The target is an SDR family NAD(P)-dependent oxidoreductase from Bacteria, and the binder is an 81-residue minibinder. Structures and outcomes alike are computed here, not measured, so take every effect on binding as a prediction.

Target sequence: MSRLRGKIALVTGASRGIGRGIALRLAQEGAIIAVHYGKRRHEAEEVAHKIVQSGGEAFTIGADLSTLDGIHDLFAKSDEALRKRTGDNRFDILVNNAGIGQIVSLDS
Starting binder: QLSEQYREALRLARQRSGRTLVVFIVRRPNGRIRLPVIYDDEVIEIEVDEDAVRDPLPDDDDDDDDRPYRVLVALLDRLLR

This is the structural model for those sequences.
């Protein structure tokens, strides 16, 4: 169950709901998870703690994604955390659950 | 129909990894969740029932509960090598 070992996922809106489920599941597969939250810091910390308790790696990032400044803040905080953990700021997967921007329709 | 915030987030993500996979969560009126995955400008879509993406709660010990996540994981594994 380590199909994503060595991969890094930034999951927006990961404090509860579908984002939480995806974060937990990707972590079960060995991915390092950045657990993003808007306002629900304690819930996000609980998600990260659950991942760590299960032997995975996770950290939280708080940012307001309704503004461009908040988007830049998200990536700046991601850069800082990842450089401490891996030595650079690369990640592999972005899960856009918190609705960065508008809902994307792909009915083609 | 991509917002300015979304276009900026995608641009920033690609600067950090030229092959970053972007997963969206799209709620449909029929109660299904679509998980579009963008990779190399192609869109690969996984459709799951909303119930299947619920939080796999503490009493959940059945592998069938995470089948939609298993499909997502397999796709991500294949695309990221």
């Amino acid at each position: 169950m380590s199909r994503l070992r060595g991969k890094i996922a930034l999951v927006t809106g990961a404090s509860r709901g579908i984002g939480r489920g995806i974060a937990l599941r990707l972590a079960q597969e060995g991915a390092i998870i950045a657990v993003h939250y808007g306002k629900r810091r304690h819930e996000a910390e609980e998600v990260a703690h659950k991942i760590v308790q299960s032997g995975g790696e996770a950290f939280t990032i708080g940012a307001d994604l309704s503004t461009l400044d908040g988007i830049h803040d998200l990536f700046a905080k991601s850069d800082e955390a990842l450089r401490k953990r891996t030595g650079d700021n690369r990640f592999d997967i972005l899960v856009n659950n918190a609705g960065i921007g508008q809902i994307v329709s792909l009915d083609s | 129909q991509l917002s300015e915030q979304y276009r900026e987030a995608l641009r920033l993500a690609r600067q950090r990894s030229g092959r970053t996979l972007v997963v969206f969560i799209v709620r449909r009126p029929n109660g299904r969740i679509r998980l579009p995955v963008i990779y190399d400008d192609e869109v690969i879509e996984i459709e799951v029932d909303e119930d299947a993406v619920r939080d796999p709660l503490p009493d959940d010990d059945d592998d069938d509960d995470d089948r939609p996540y298993r499909v997502l994981v397999a796709l991500l594994d294949r695309l990221l090598r």

Would you expect L21V to help the starting binder engage the target? Yes, it is predicted to help by a large margin, so it is carried forward as the running best. Residue 21 sits in the binder's first strand, where its backbone pairs with the target's Asp92 and Leu94. Val21 keeps that pairing, so the local contacts don't explain the gain. Elsewhere, the binder's Arg67 gains a salt bridge with the target's Glu29, an attraction of opposite charges that may contribute, though it also comes close to the like-charged Arg25.

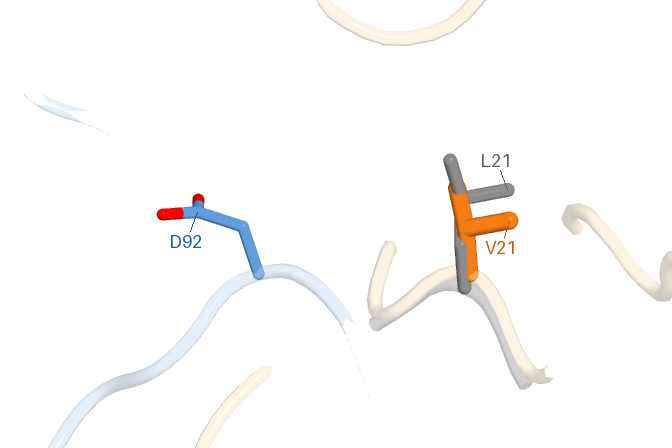
Close-up of L21V, with the old side chain in gray, the new one in orange and the target's Asp92 in blue. Throughout, dashed lines are the polar contacts of just the one model drawn; a bond that most other predictions lack is treated as absent in the text.

What happens to affinity for the target when Q5R is introduced into the running best? Affinity is predicted to fall plainly, and the replacement is dropped. Gln5, in the binder's first helix, hydrogen-bonds to the backbone of the target's Ser66 and packs against Ser66, Thr67 and Ile71. Arg5 reaches the backbones of Leu65 and Gly99 instead and adds packing on Leu68. Those local contacts look no poorer, so they don't account for the drop; the loss of the salt bridge between the binder's Arg67 and the target's Glu29 may play a part.

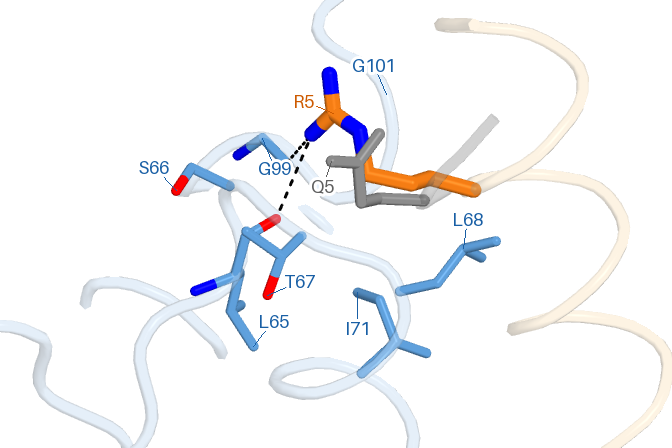
Close-up of Q5R beside the target's Leu65, Ser66, Thr67, Leu68, Ile71, Gly99 and Gly101.

Is a candidate with Y6R and F24L together likely to be stickier toward the target? No, it is predicted to be plainly less sticky, and the running best stands. Tyr6, in the first helix, packs on the target's Ile100, whereas Arg6 only grazes Ile100, Gly101 and Leu106. In the first strand, Leu24 keeps the contact Phe24 had with the target's Asn96. The weakened contact at Ile100 may be part of the cost, but the pair was tested together, so neither replacement can be blamed alone.

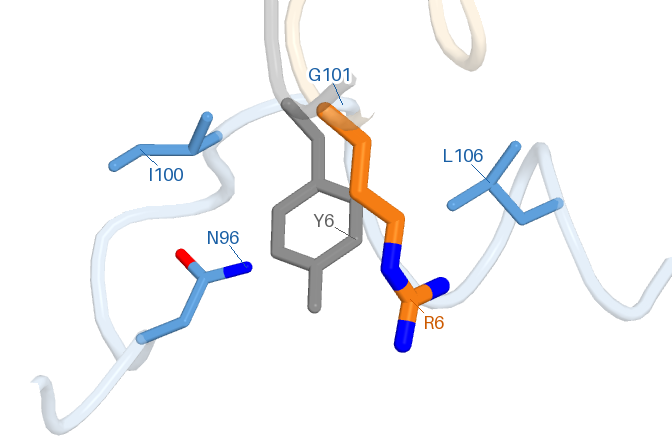
Close-up of Y6R beside the target's Asn96, Ile100, Gly101 and Leu106.

Would you expect E8R with L80S to help the binder engage the target? No, the pair is predicted to hinder engagement severely, so it is not kept. Glu8, in the first helix, packs on the target's Leu68, Ile71 and His72 and hydrogen-bonds to His72. Leu80, near the end of the second helix, packs on Lys7, Asp92 and Ile93, and its backbone hydrogen-bonds to Lys7. The model can't place this candidate reliably, so no new contacts can be read. Small, polar Ser80 probably can't replace leucine's greasy packing, but the share owed to each replacement is unknown.

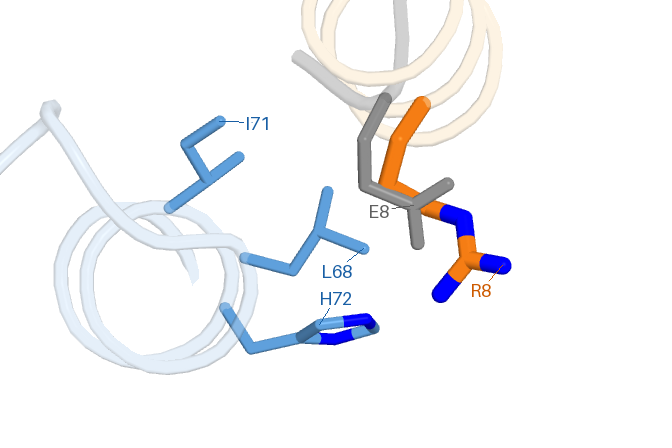
Close-up of E8R beside the target's Leu68, Ile71 and His72.

What happens to affinity when Q5L and R19I are introduced together? Affinity is predicted to fall steeply, and the running best is unchanged. Leu5 still packs on the target's Thr67 and Ile71, and adds Leu68, but it gives up Gln5's hydrogen bond to the backbone of Ser66. Residue 19, in a loop, grazes the target's Asp92 both before and after. A leucine side chain cannot hydrogen-bond, which may explain some of the loss, though R19I also removes a positive charge near Asp92.

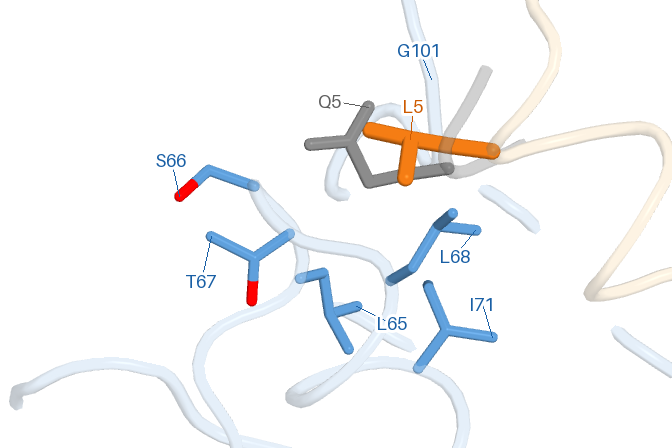
Close-up of Q5L beside the target's Leu65, Ser66, Thr67, Leu68, Ile71 and Gly101.

Is V22L likely to make the binder stickier toward the target? No, it is predicted to be plainly less sticky, and Val22 stays. This first-strand residue only brushes the target's Leu94, while Leu22 packs on it properly. More greasy contact would seem welcome, so the local picture does not explain the result. The salt bridge between the binder's Arg67 and the target's Glu29 also disappears, but whether that matters here is unclear.

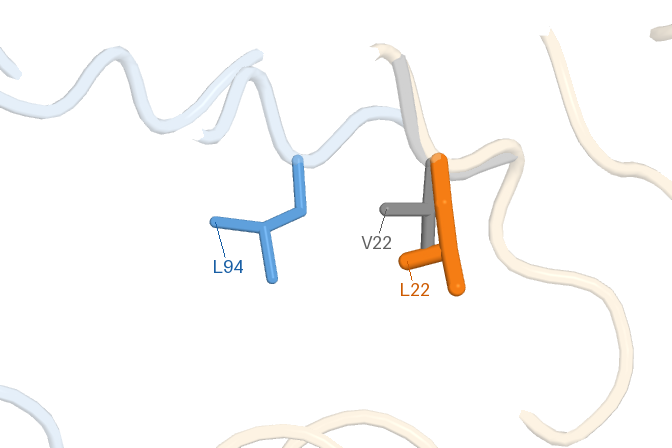
Close-up of V22L beside the target's Leu94.

Would you expect L76A with D77A to help the binder engage the target? No, the pair is predicted to hinder engagement severely, and it is discarded. Both residues lie in the second helix. Leu76 packs on the target's Leu4, Leu26 and Ile93; Ala76 only skims Leu4 and Ile93. Asp77 packs on the target's Arg3, which Ala77 scarcely meets. Alanine is probably too small to fill leucine's place, and an acid near Arg3 is lost as well, so the blame can't be divided.

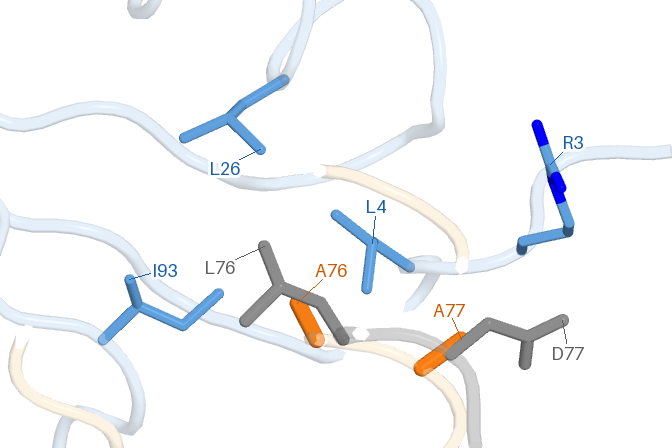
Close-up of L76A and D77A beside the target's Arg3, Leu4, Leu26 and Ile93.

What happens to affinity for the target when V73H is introduced? Affinity is predicted to fall steeply, so the running best keeps Val73. That second-helix valine packs on the target's Arg3, Arg25 and Glu29. His73 hydrogen-bonds to Arg25 and packs on it, but loses the other two, and the whole binder shifts on the target. The bulkier side chain may not fit where valine does.

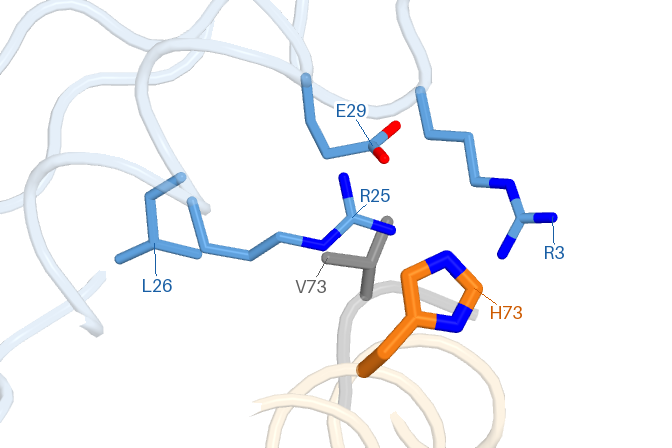
Close-up of V73H beside the target's Arg3, Arg25, Leu26 and Glu29.

Is a candidate carrying V23I and D77A likely to be stickier? No, it is predicted to be plainly less sticky, and neither replacement is kept. In the first strand, Ile23 preserves the backbone pairing with the target's Leu94 and Asn96 and the packing on Val95. In the second helix, Ala77 still packs on the target's Arg3. With contacts so alike, the cause is uncertain; losing Asp77's negative charge beside positive Arg3 is one possibility.

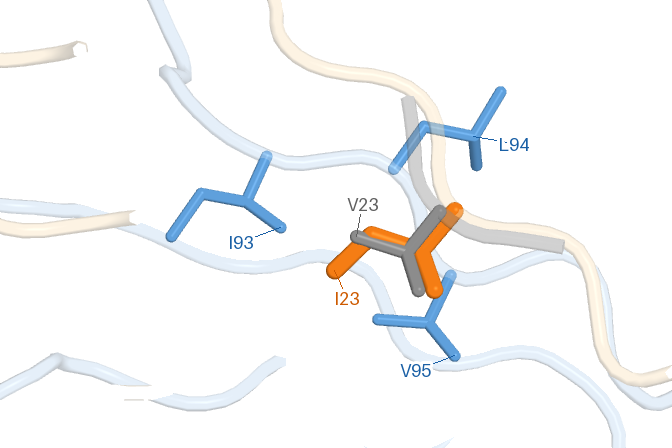
Close-up of V23I beside the target's Ile93, Leu94 and Val95.

Would you expect I25V with L76E to help the binder engage the target? No, the pair is predicted to hinder engagement severely, and the running best remains. In the first strand, Ile25 packs on the target's Ile18, Ile22 and Asn97; Val25 keeps only Asn97, while its backbone pairs with Asn96. In the second helix, Glu76 trades Leu76's packing on Leu4, Leu26 and Ile93 for a salt bridge with Arg3. A charge is probably a poor stand-in for greasy packing there, but the smaller Val25 may also cost something.

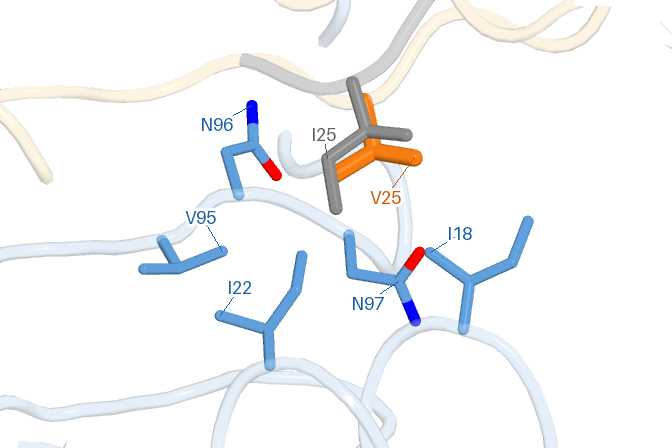
Close-up of I25V beside the target's Ile18, Ile22, Val95, Asn96 and Asn97.

What happens to affinity when Q1D and V73W are introduced together? Affinity is predicted to fall steeply, and both are dropped. Gln1, in the loop that starts the chain, has no steady contact with the target, and Asp1 merely grazes Val104. Trp73 packs on the same target residues as Val73: Arg3, Arg25 and Glu29. The contact list therefore doesn't explain the loss, though tryptophan's much greater size may strain the fit.

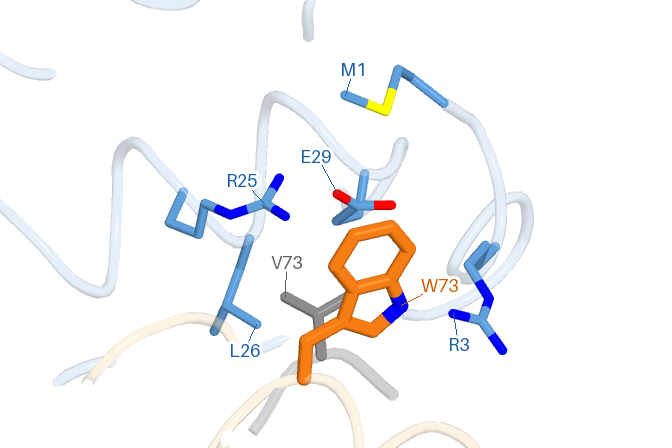
Close-up of V73W beside the target's Met1, Arg3, Arg25, Leu26 and Glu29.

Is a candidate with Y6E and S17N likely to be stickier toward the target? Yes, it is predicted to be plainly stickier, and it becomes the running best, with Val21 retained. Glu6 keeps Tyr6's packing on the target's Ile100. In the loop after the first helix, Ser17 barely meets Arg90 and Phe91, whereas Asn17 hydrogen-bonds to Arg90 and to the backbone of Phe91. Asparagine's larger polar side chain may help, but the two replacements were not separated.

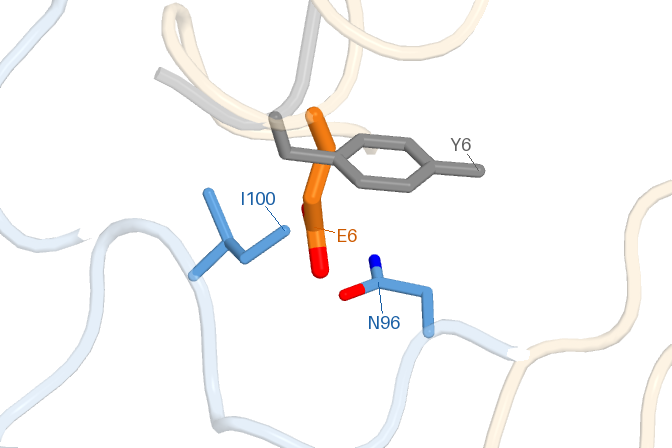
Close-up of Y6E beside the target's Asn96 and Ile100.

Would you expect Q1G to help the binder engage the target? No, engagement is predicted to be about the same, and the running best keeps Gln1. Neither Gln1 nor Gly1 holds a steady contact with the target. A side chain that touches nothing has little to lose, which fits the flat result.

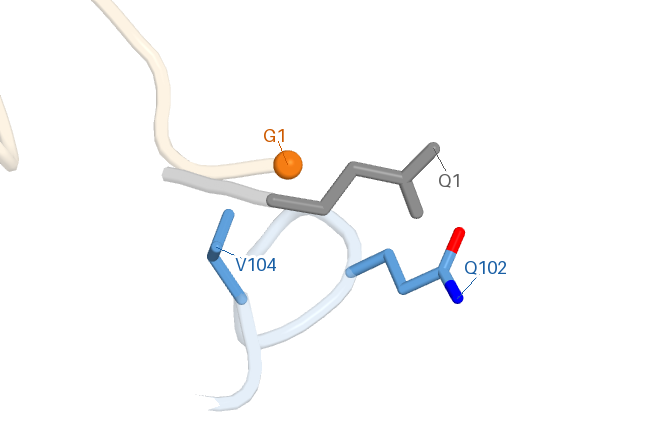
Close-up of Q1G beside the target's Gln102 and Val104.

What happens to affinity for the target when V73E is introduced? Affinity is predicted to fall steeply, so Val73 stays. Glu73 forms a salt bridge with the target's Arg25 but gives up valine's packing on Arg3 and Glu29. The binder also shifts, and Asn17 loses its hydrogen bond to the target's Arg90. One attraction between opposite charges apparently doesn't repay the change; glutamate's larger size may be part of the problem.

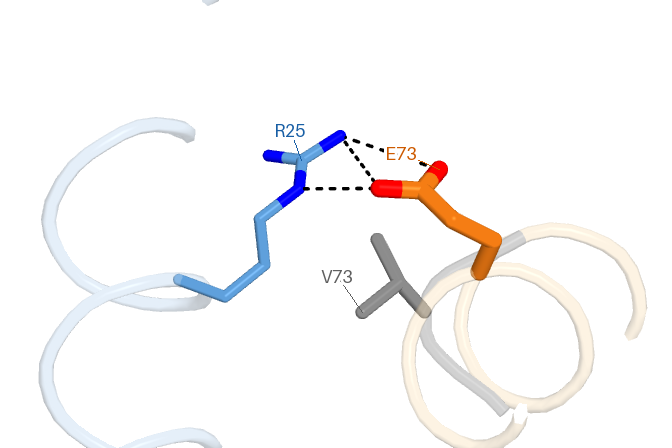
Close-up of V73E beside the target's Arg25, with the old binder laid onto the new pose.

Is a candidate carrying A9L and R67E likely to be stickier? Yes, it is predicted to be plainly stickier, and it is carried forward as the running best. In the first helix, Ala9 packs on the target's Phe75, while Leu9 also reaches Ile71 and Asn96. In the loop before the second helix, Arg67 sits near the like-charged Arg25 while bridging to Glu29; Glu67 forms a salt bridge with Arg25 instead. Added greasy contact and relief of like charges may both help, but the pair cannot be split.

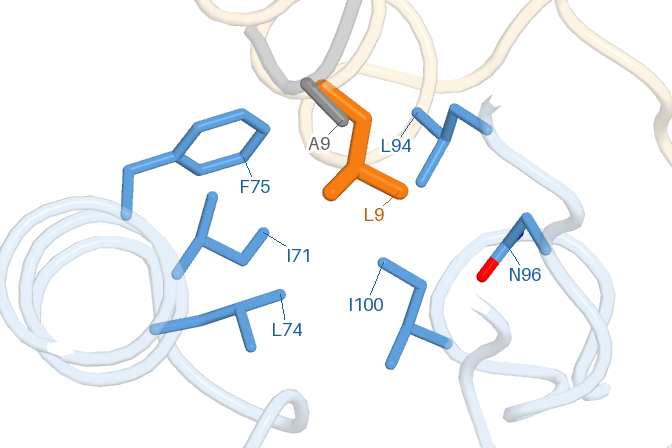
Close-up of A9L beside the target's Ile71, Leu74, Phe75, Leu94, Asn96 and Ile100.

Would you expect L76Y to help the binder engage the target? No, it is predicted to hinder engagement severely, and Leu76 is kept. Leu76 packs on the target's Leu26 and Ile93; Tyr76 packs on Leu4 instead, and the binder shifts. Tyrosine is probably too large, and more polar than the site favors.

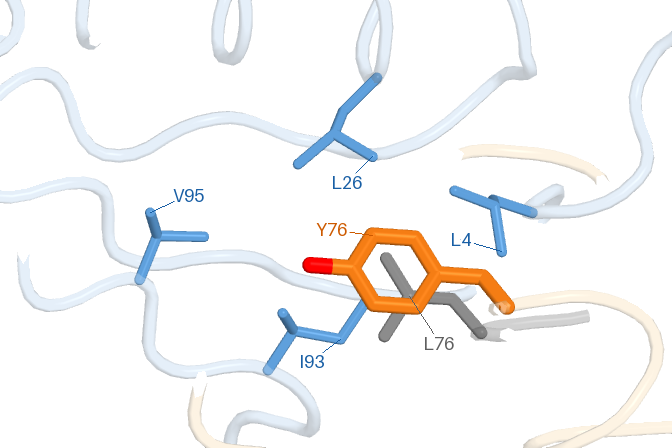
Close-up of L76Y beside the target's Leu4, Leu26, Ile93 and Val95.

What happens to affinity when P29V and Y69K are introduced together? Affinity is predicted to fall steeply, and the running best stands. Pro29, in a loop, packs on the target's Ser108, but Val29 has no steady contact. In the second helix, Tyr69 packs on Gly21, Ile22 and Arg25, whereas Lys69 keeps only Arg25. Placing a positive lysine beside a positive arginine is probably unfavorable, though P29V may share the blame.

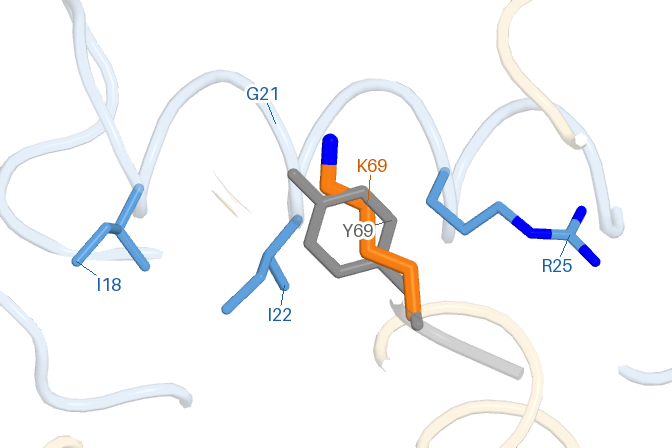
Close-up of Y69K beside the target's Ile18, Gly21, Ile22 and Arg25.

The overall best is therefore the candidate carrying L21V, Y6E, S17N, A9L and R67E, predicted to bind far better than the starting binder.

Final binder: QLSEQERELLRLARQRNGRTVVVFIVRRPNGRIRLPVIYDDEVIEIEVDEDAVRDPLPDDDDDDDDEPYRVLVALLDRLLR

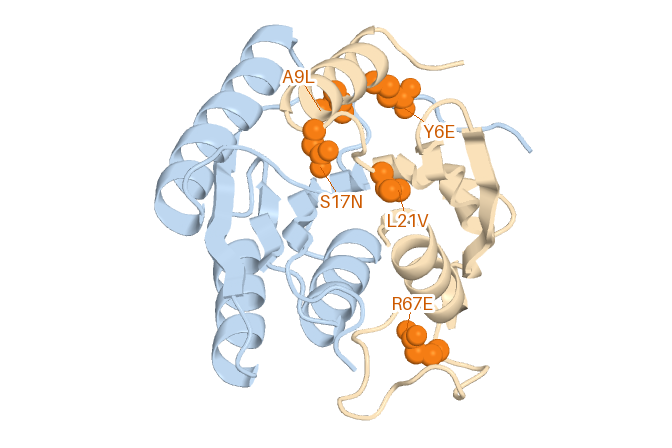
The whole final complex, with the target in pale blue, the binder in pale orange and the side chains that differ from the start as orange spheres.

What do the predictions favor against this target? First, a binder strand, residues 21 to 25, whose backbone pairs with the target's Asp92 to Asn96. Valine is favored at 21 and 22, each tested alone; keeping Val23 and Ile25 is a more tentative lesson, since their replacements came in pairs.

Second, a helix with a close greasy fit. Leu76 faces Leu26 and Ile93, and alanine, glutamate and tyrosine all fare far worse there, tyrosine on its own. Val73 should stay modest in size: histidine and glutamate each fail alone, and tryptophan fails in a pair. Tyr69 and Leu80 also look worth keeping, with less certainty.

Third, polar and charged groups matched to their neighbors. Gln5 is favored over arginine, and probably over leucine. Asp77 near Arg3, Glu8 near His72, Asn17 near Arg90 and Glu67 near Arg25 all look suitable, as do Glu6 and Leu9 near Ile100 and Phe75, but none of these was isolated. Position 1 appears tolerant of glycine.

Above all, avoid trading snug packing for a single new polar contact, and avoid assuming that more contact means better predicted binding: V22L gains packing and still does worse.